The starting design is an 82-residue minibinder that lays two helices against the EfeO-type cupredoxin-like domain-containing protein of a Gemmatimonadota bacterium.

Target sequence: MRPRYLTALAALTCVLAAGACERSDPELQPDDLLRDSLGLGDADRVHTVRISTEADRERAEPATVEIVPGDLVQFMTEDRRPHTVAFLMDSLPDAEAAFLRGGAQEGSPPLVDPESRFLVSFRDAPEGRYPFVVEGTGEAARGVVVVAPPQGRR

Starting binder: RRRRRRRWYNRRLIRRTLRKFRRNFPKLRKYFKKLLKDDDEDKKFEKKMMRLLLKQFLRNFLRFLEKVREEEEEERRRRRRQ

Computed backbone of the complex, before any changes:
């Protein structure tokens, strides 16, 4: 039996789903490390939060990150100072806390070199607010990852 | 005096940073072991992600130890110059 049209239909279905994902912002494209290590492609969405110490204060840029379920967030350091990123687990509703715990994504190890990363996948994440804290050599800074439906239906 | 030299890797920071490495590693190791026992193809991405995170953990730890050694070496050079 030669179900070529079934194979073609399955491929078309995959292409349509990938086509929807291919509308991701160019700024959200995975870099080479993520492509090579994780098999990510142009349809994947990766938000970068840059971390540094400036004027004796920790800094997360942006401090508020708006994402959709399924996006990735990478916290990337920019200086030589040690930093950690941790979600404020005690501030989270049970579903959000369980989600982070289930993937061992509650917090980073120390990130000690420029371009060190803490990656968090929000695949299957509950919608909601995920506050985090950045600690290092300066005064701690706070931020939040907001998981919400896509706003492309304006 | 030489107080204007910023010493980011003082003894207190070193201890705190080591404690954070020690606290973080068992969580990653336990999760990775759980993933390795699971033959589920649906976990292929999670396994890749965990391998990357473990490699980055090790890289950060080794780089941290190197920075501590560099700071100790710099301290010895300062003492020899007095």
């Amino acid at each position: 039996m030669r179900p070529r049209y079934l194979t073609a239909l399955a491929a078309l279905t995959c292409v349509l789903a990938a086509g929807a994902c291919e509308r991701s912002d160019p700024e959200l494209q995975p870099d080479d490390l993520l492509r090579d290590s994780l098999g990510l492609g142009d349809a994947d969405r990766v938000h970068t939060v840059r971390i540094s110490t400036e004027a004796d204060r920790e800094r997360a840029e942006p401090a508020t990150v708006e994402i959709v379920p399924g996006d990735l967030v990478q916290f990337m350091t920019e200086d030589r100072r040690p930093h950690t990123v941790a979600f404020l687990m005690d501030s989270l509703p049970d579903a959000e806390a369980a989600f982070l715990r289930g993937g061992a994504q509650e917090g980073s190890p120390p990130l000690v070199d420029p371009e060190s990363r803490f990656l968090v996948s929000f695949r299957d994440a509950p919608e909601g607010r995920y506050p985090f804290v950045v600690e290092g050599t300066g005064e701690a800074a706070r931020g939040v990852v907001v998981v919400a439906p896509p706003q492309g239906r304006r | 005096r030489r107080r204007r030299r910023r010493r980011w890797y003082n003894r207190r920071l070193i201890r705190r940073t080591l404690r954070k490495f020690r606290r973080n590693f068992p969580k990653l190791r336990k999760y990775f072991k759980k993933l390795l026992k699971d033959d589920d193809e649906d976990k292929k991405f999670e396994k890749k992600m965990m391998r990357l995170l473990l490699k980055q953990f090790l890289r950060n730890f080794l780089r941290f130890l190197e920075k501590v050694r560099e700071e100790e070496e710099e301290e010895r050079r300062r003492r020899r110059r007095q």

The binder's first helix runs past the target's loop at Pro109 and Pro110. Its second helix rests against the target's Leu38 and Leu119, then continues to Val112 and Asp113. All structures and binding effects described here come from computer prediction, not laboratory measurement.

The first trial changes the binder's Gln56 to Glu, in the second helix, where the glutamine only grazes the target's Leu33 and Arg117. With this edit, predicted binding rises. Glu56 now lies against Arg117, although the binder's Met49 loses contact with the target's Val120 and Ser121. A negative charge beside the arginine plausibly helps, even though no salt bridge appears. This design becomes the current lead.

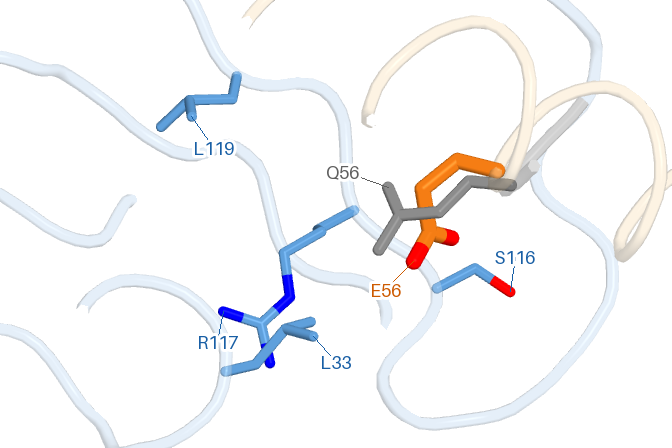
Gln56 to Glu near the target's Leu33, Ser116, Arg117 and Leu119, with the old side chain gray, the new one orange and target residues blue. Only one of the repeated predictions is pictured each time, with dashes for its possible hydrogen bonds; the text follows the consensus of the predictions, so the two can differ.

Trial 2 combines Trp8 to Ile with Leu53 to Arg. In the current lead, the loop residue Trp8 has no stable contact, and Leu53, in the second helix, just brushes the target's Leu119. For the binder carrying both edits, the modelled association is favored over the current lead. Ile8 settles against the target's Arg80 and Arg81, Arg53 hydrogen-bonds to the backbone of its Gly103 and Ala104, and the binder's Met49 recovers its lost contacts. Isoleucine may fit more easily, and arginine can reach backbone oxygens that leucine cannot bond to, but neither edit can be credited separately. Both are carried forward in the new current lead.

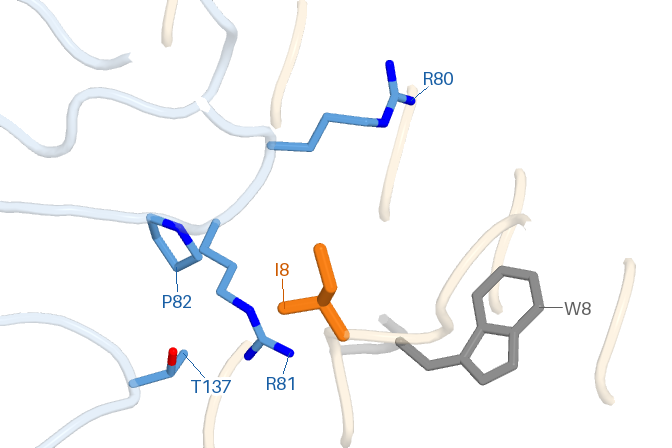
Trp8 to Ile, with the target's Arg80, Arg81, Pro82 and Thr137.

Trial 3 changes Asp42 to Gln, at a binder loop position with no lasting target contact. The prediction places it level with the current lead. Glutamine makes no stable contact either, so the lost charge probably matters little. An edit that only ties, like this one, is not kept.

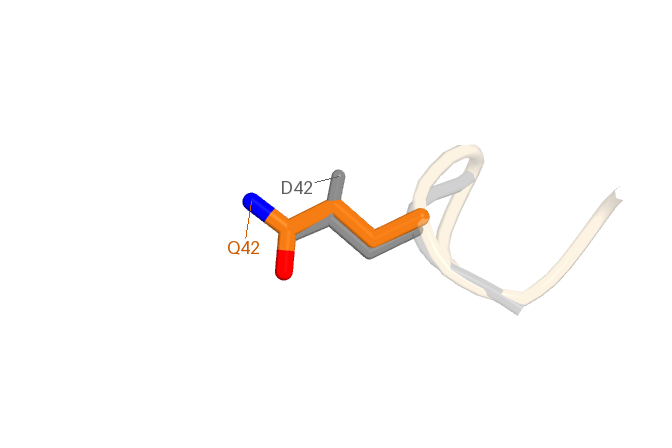
Asp42 to Gln, with no target residue close enough to draw.

Trial 4 pairs Lys20 to Gln with Asp42 to Gln. Asp42 is off the interface, while Lys20, in the first helix, rests on the target's Thr84 and Pro110 and forms a salt bridge with Glu135. Predicted binding stays level. Gln20 keeps only Pro110, and Gln42 stays clear. The bridge seems dispensable, perhaps because water competes for exposed charges.

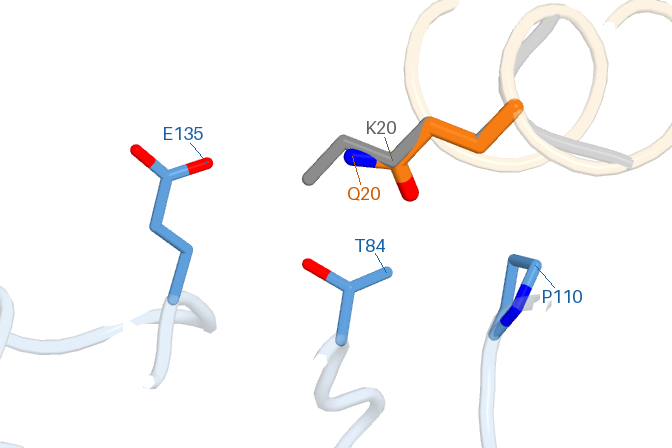
Lys20 to Gln, with the target's Thr84, Pro110 and Glu135.

Trial 5 changes Lys48 to Arg in the second helix, where the lysine leans on the target's Leu38. The computed association is on par with the current lead. Arginine makes the same contact, probably because both side chains offer a long hydrocarbon stem. Contacts also shift around the first helix, with no net benefit.

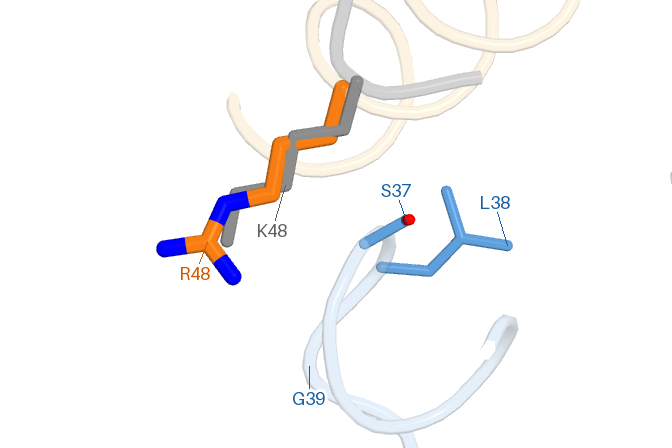
Lys48 to Arg, with the target's Ser37, Leu38 and Gly39.

Trial 6 changes Arg59 to Tyr, replacing a second-helix residue that skims the target's Glu115 and Ser116. The model places this binder level with the current lead. Tyrosine finds no stable partner, and the arginine apparently had little to lose.

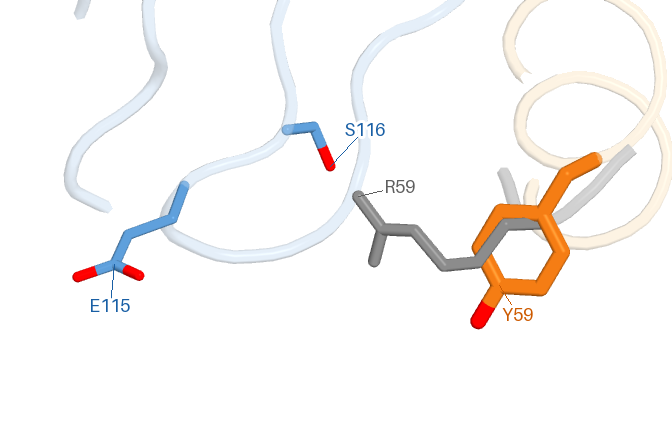
Arg59 to Tyr, with the target's Glu115 and Ser116.

Trial 7 changes Lys67 to Asn, further along that helix. The lysine hydrogen-bonds to the backbone of the target's Arg80 and Val112, lies against Val112 and forms a salt bridge with Asp113, but it also sits near Arg80's positive charge. Predicted binding holds steady. Asn67 retains only the bond to the Val112 backbone. Relief from repulsion may offset the lost attraction.

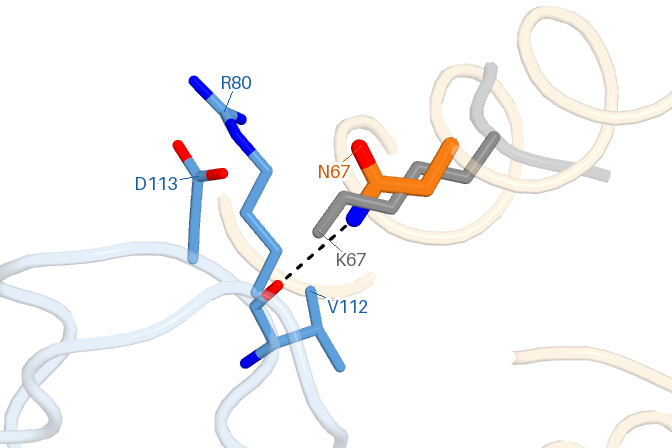
Lys67 to Asn, with the target's Arg80, Val112 and Asp113.

Trial 8 changes Tyr31 to Glu in the first helix, where the ring covers the target's Gly103 and Ala104. The modelled association matches that of the current lead. Glu31 touches only Ala104, which the binder's Leu28 now also contacts. An aromatic ring appears unnecessary here.

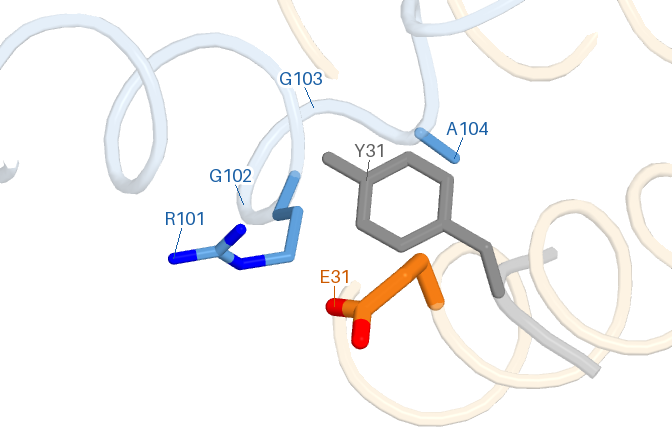
Tyr31 to Glu, with the target's Arg101, Gly102, Gly103 and Ala104.

Trial 9 changes Arg63 to Lys. This second-helix arginine contacts the target's Asp113 and forms a salt bridge with it, close to the like-charged Arg80. The prediction ranks the variant alongside the current lead. Lys63 lies against Val112 and Asp113 with neither the bridge nor the close approach to Arg80, so attraction and repulsion may again cancel.

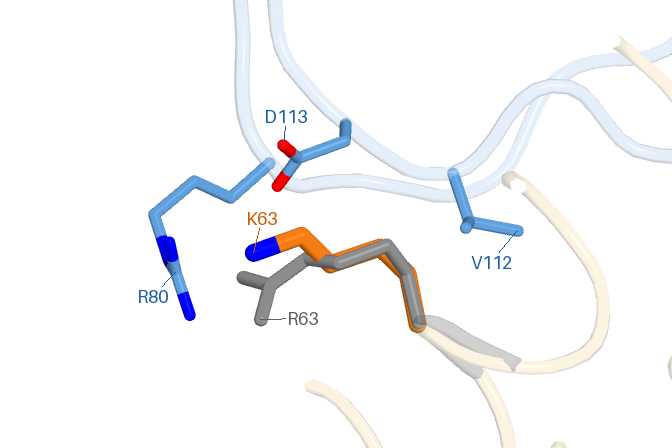
Arg63 to Lys, with the target's Arg80, Val112 and Asp113.

Trial 10 combines Tyr31 to Glu with Lys67 to Asn, replacing the ring on the target's Gly103 and Ala104 and the lysine among Arg80, Val112 and Asp113. Predicted binding is about unchanged. Glu31 keeps Ala104, while Asn67 hardly reaches Val112. Even together, the original side chains seem replaceable.

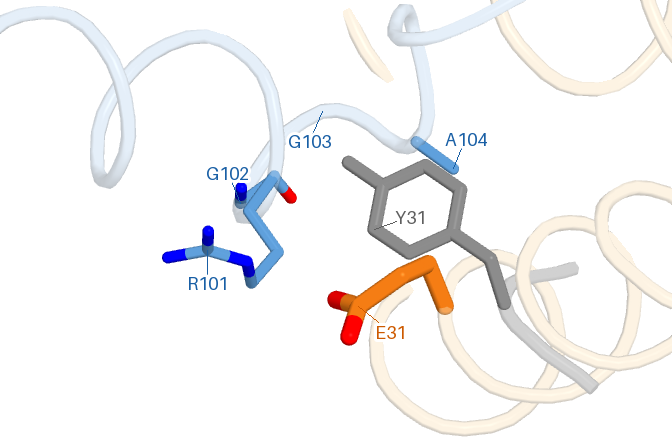
Tyr31 to Glu in the double variant, with the target's Arg101, Gly102, Gly103 and Ala104.

Trial 11 pairs Lys20 to Gln with Asp38 to Ser. Lys20 meets the target's Thr84, Pro110 and Glu135, whereas the binder's Asp38 sits in a loop without stable contacts. The computed association is on par with the current lead. This time Gln20 hydrogen-bonds to Thr84 and Glu135, though it and the binder's Phe21 leave Pro110. Ser38 stays off the target. Since glutamine ties with or without these bonds, they probably contribute little.

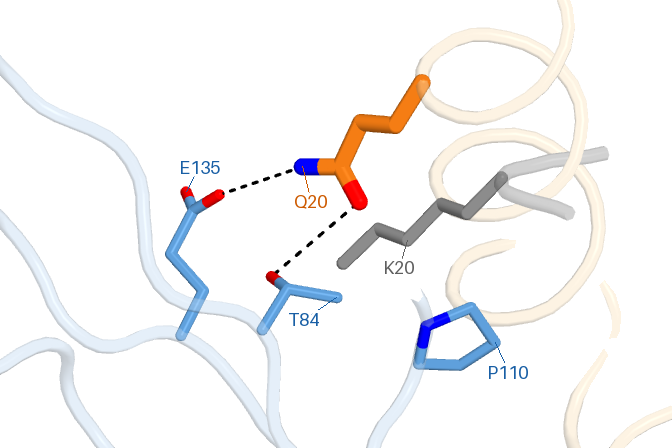
Lys20 to Gln, with the target's Thr84, Pro110 and Glu135.

Trial 12 combines Leu52 to Phe with Lys67 to Asn, both in the second helix. Leu52 nestles against the target's Leu33, Ser37 and Leu38, and Lys67 engages Arg80, Val112 and Asp113. The model puts the pair level with the current lead. Phe52 gives up Leu38 but adds Leu34, Arg117 and Leu119, while Asn67 bonds to the Val112 backbone. This largely hydrophobic patch seems to accept a ring without rewarding it.

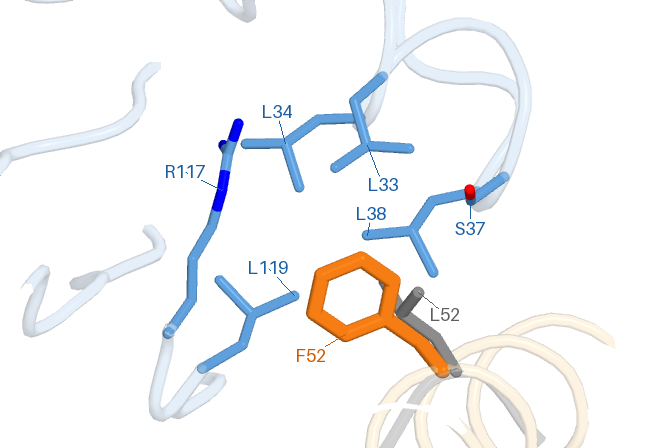
Leu52 to Phe, with the target's Leu33, Leu34, Ser37, Leu38, Arg117 and Leu119.

Trial 13 makes the edits Arg1 to Met, at the binder's tip, and Phe32 to Lys, in its first helix. Neither original residue holds a target contact. Predicted binding stays level. The replacements also remain off the target, which likely explains the tie.

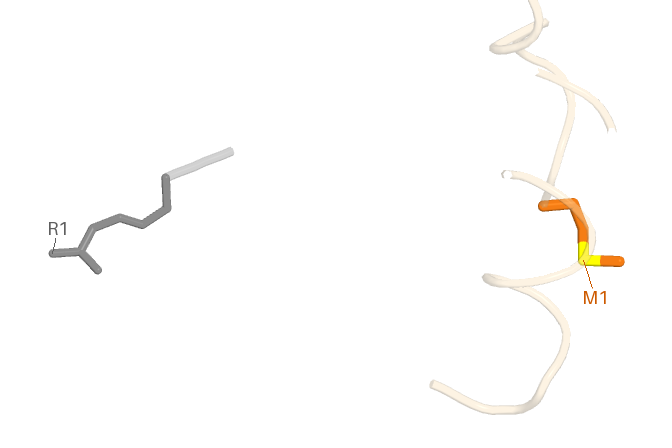
Arg1 to Met, with the old binder overlaid on the new pose and no target residue close enough to draw.

Trial 14 changes Leu13 to Val in the first helix, where leucine touches the target's Pro82 and Thr137. The modelled association is comparable to the current lead's. The shorter valine keeps only Thr137, and the binder's Ile8 slips off the target's Arg80. Both lost contacts are probably minor.

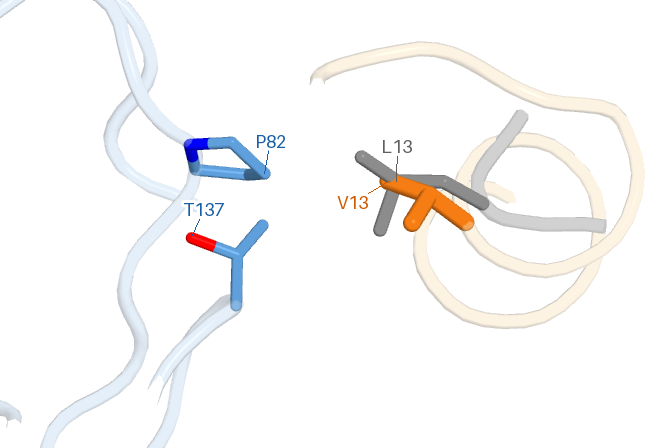
Leu13 to Val, with the target's Pro82 and Thr137.

Trial 15 pairs Asn24 to Tyr with Leu52 to Phe. Asn24, in the first helix, hydrogen-bonds to the backbone of the target's Gly107 and Ser108 and touches Pro109, while Leu52 meets Leu33, Ser37 and Leu38. The prediction sets this binder even with the current lead. Tyr24 lies on Ser108 and Pro109 without those bonds, so ring packing may substitute for them. Phe52 spreads out as before, and the binder's Phe45 loses the target's Leu38.

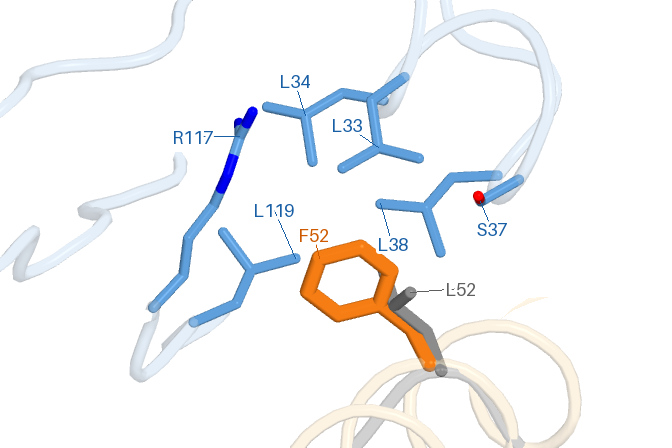
Leu52 to Phe, with the target's Leu33, Leu34, Ser37, Leu38, Arg117 and Leu119.

Trial 16 combines Phe45 to Gln with Lys67 to Ile. Phe45, early in the second helix, rests on the target's Leu38, Leu72 and Arg123, and Lys67 engages Arg80, Val112 and Asp113. Predicted binding remains about the same. Gln45 hydrogen-bonds to the Leu38 backbone, and Ile67 only brushes Val112. The binder's Met49 trades Val120 and Ser121 for Leu72. The contacts do not explain why these losses cost so little.

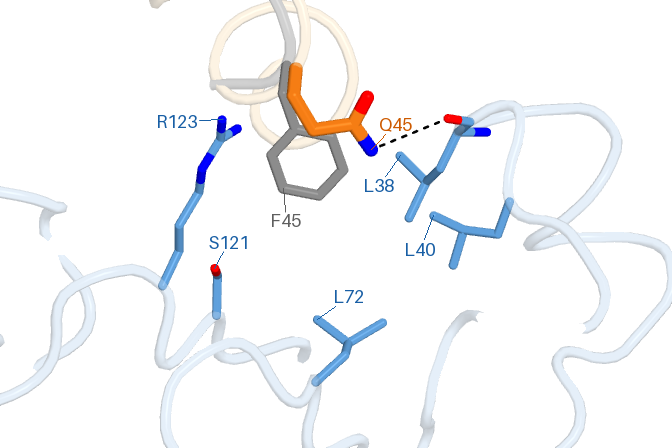
Phe45 to Gln, with the target's Leu38, Leu40, Leu72, Ser121 and Arg123.

The best design overall is the one from trial 2, carrying Trp8 to Ile, Leu53 to Arg and Gln56 to Glu. It is predicted to bind better than the start, and its interface is modelled with confidence.

Final binder: RRRRRRRIYNRRLIRRTLRKFRRNFPKLRKYFKKLLKDDDEDKKFEKKMMRLRLKEFLRNFLRFLEKVREEEEEERRRRRRQ

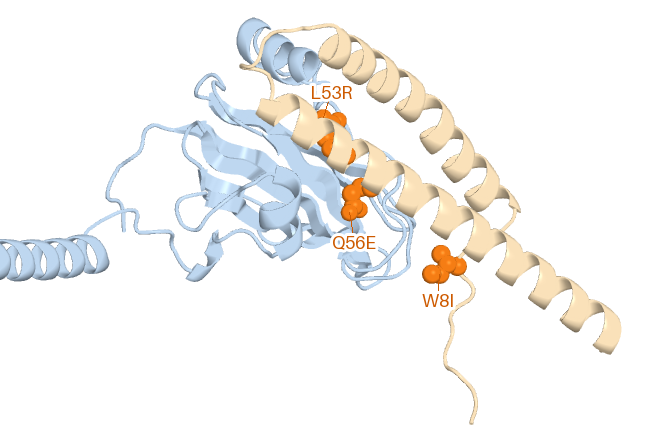
The final complex, with the target pale blue, the binder pale orange and the changed side chains as orange spheres.

For this target, the predictions favor an acidic residue at binder position 56, near the target's Arg117. That is the only gain traced to a single edit, although Glu56 is not among the final model's firm contacts. They also favor, as a pair, an aliphatic residue at 8 against the target's Arg80 and Arg81 and a long hydrogen-bond donor at 53 reaching its Gly103 and Ala104.

Much of the remaining modelled interface is nonpolar. The binder's Met49 and Leu52 cover the target's leucine-rich patch, Thr17, Phe21 and Phe57 meet its Pro109 and Pro110, and Phe64 rests on its Val112. The binder's Asn60 adds hydrogen bonds to the target's Val112 backbone and Ser116. Of these positions only 52 is tested, and it accepts leucine or phenylalanine.

No trial is predicted to weaken binding, so no side chain is ruled out. What the predictions discourage is expecting gains from edits off the interface, from extra bulk at 52, or from the salt bridges at binder positions 20, 63 and 67, each of which can be lost with little computed effect.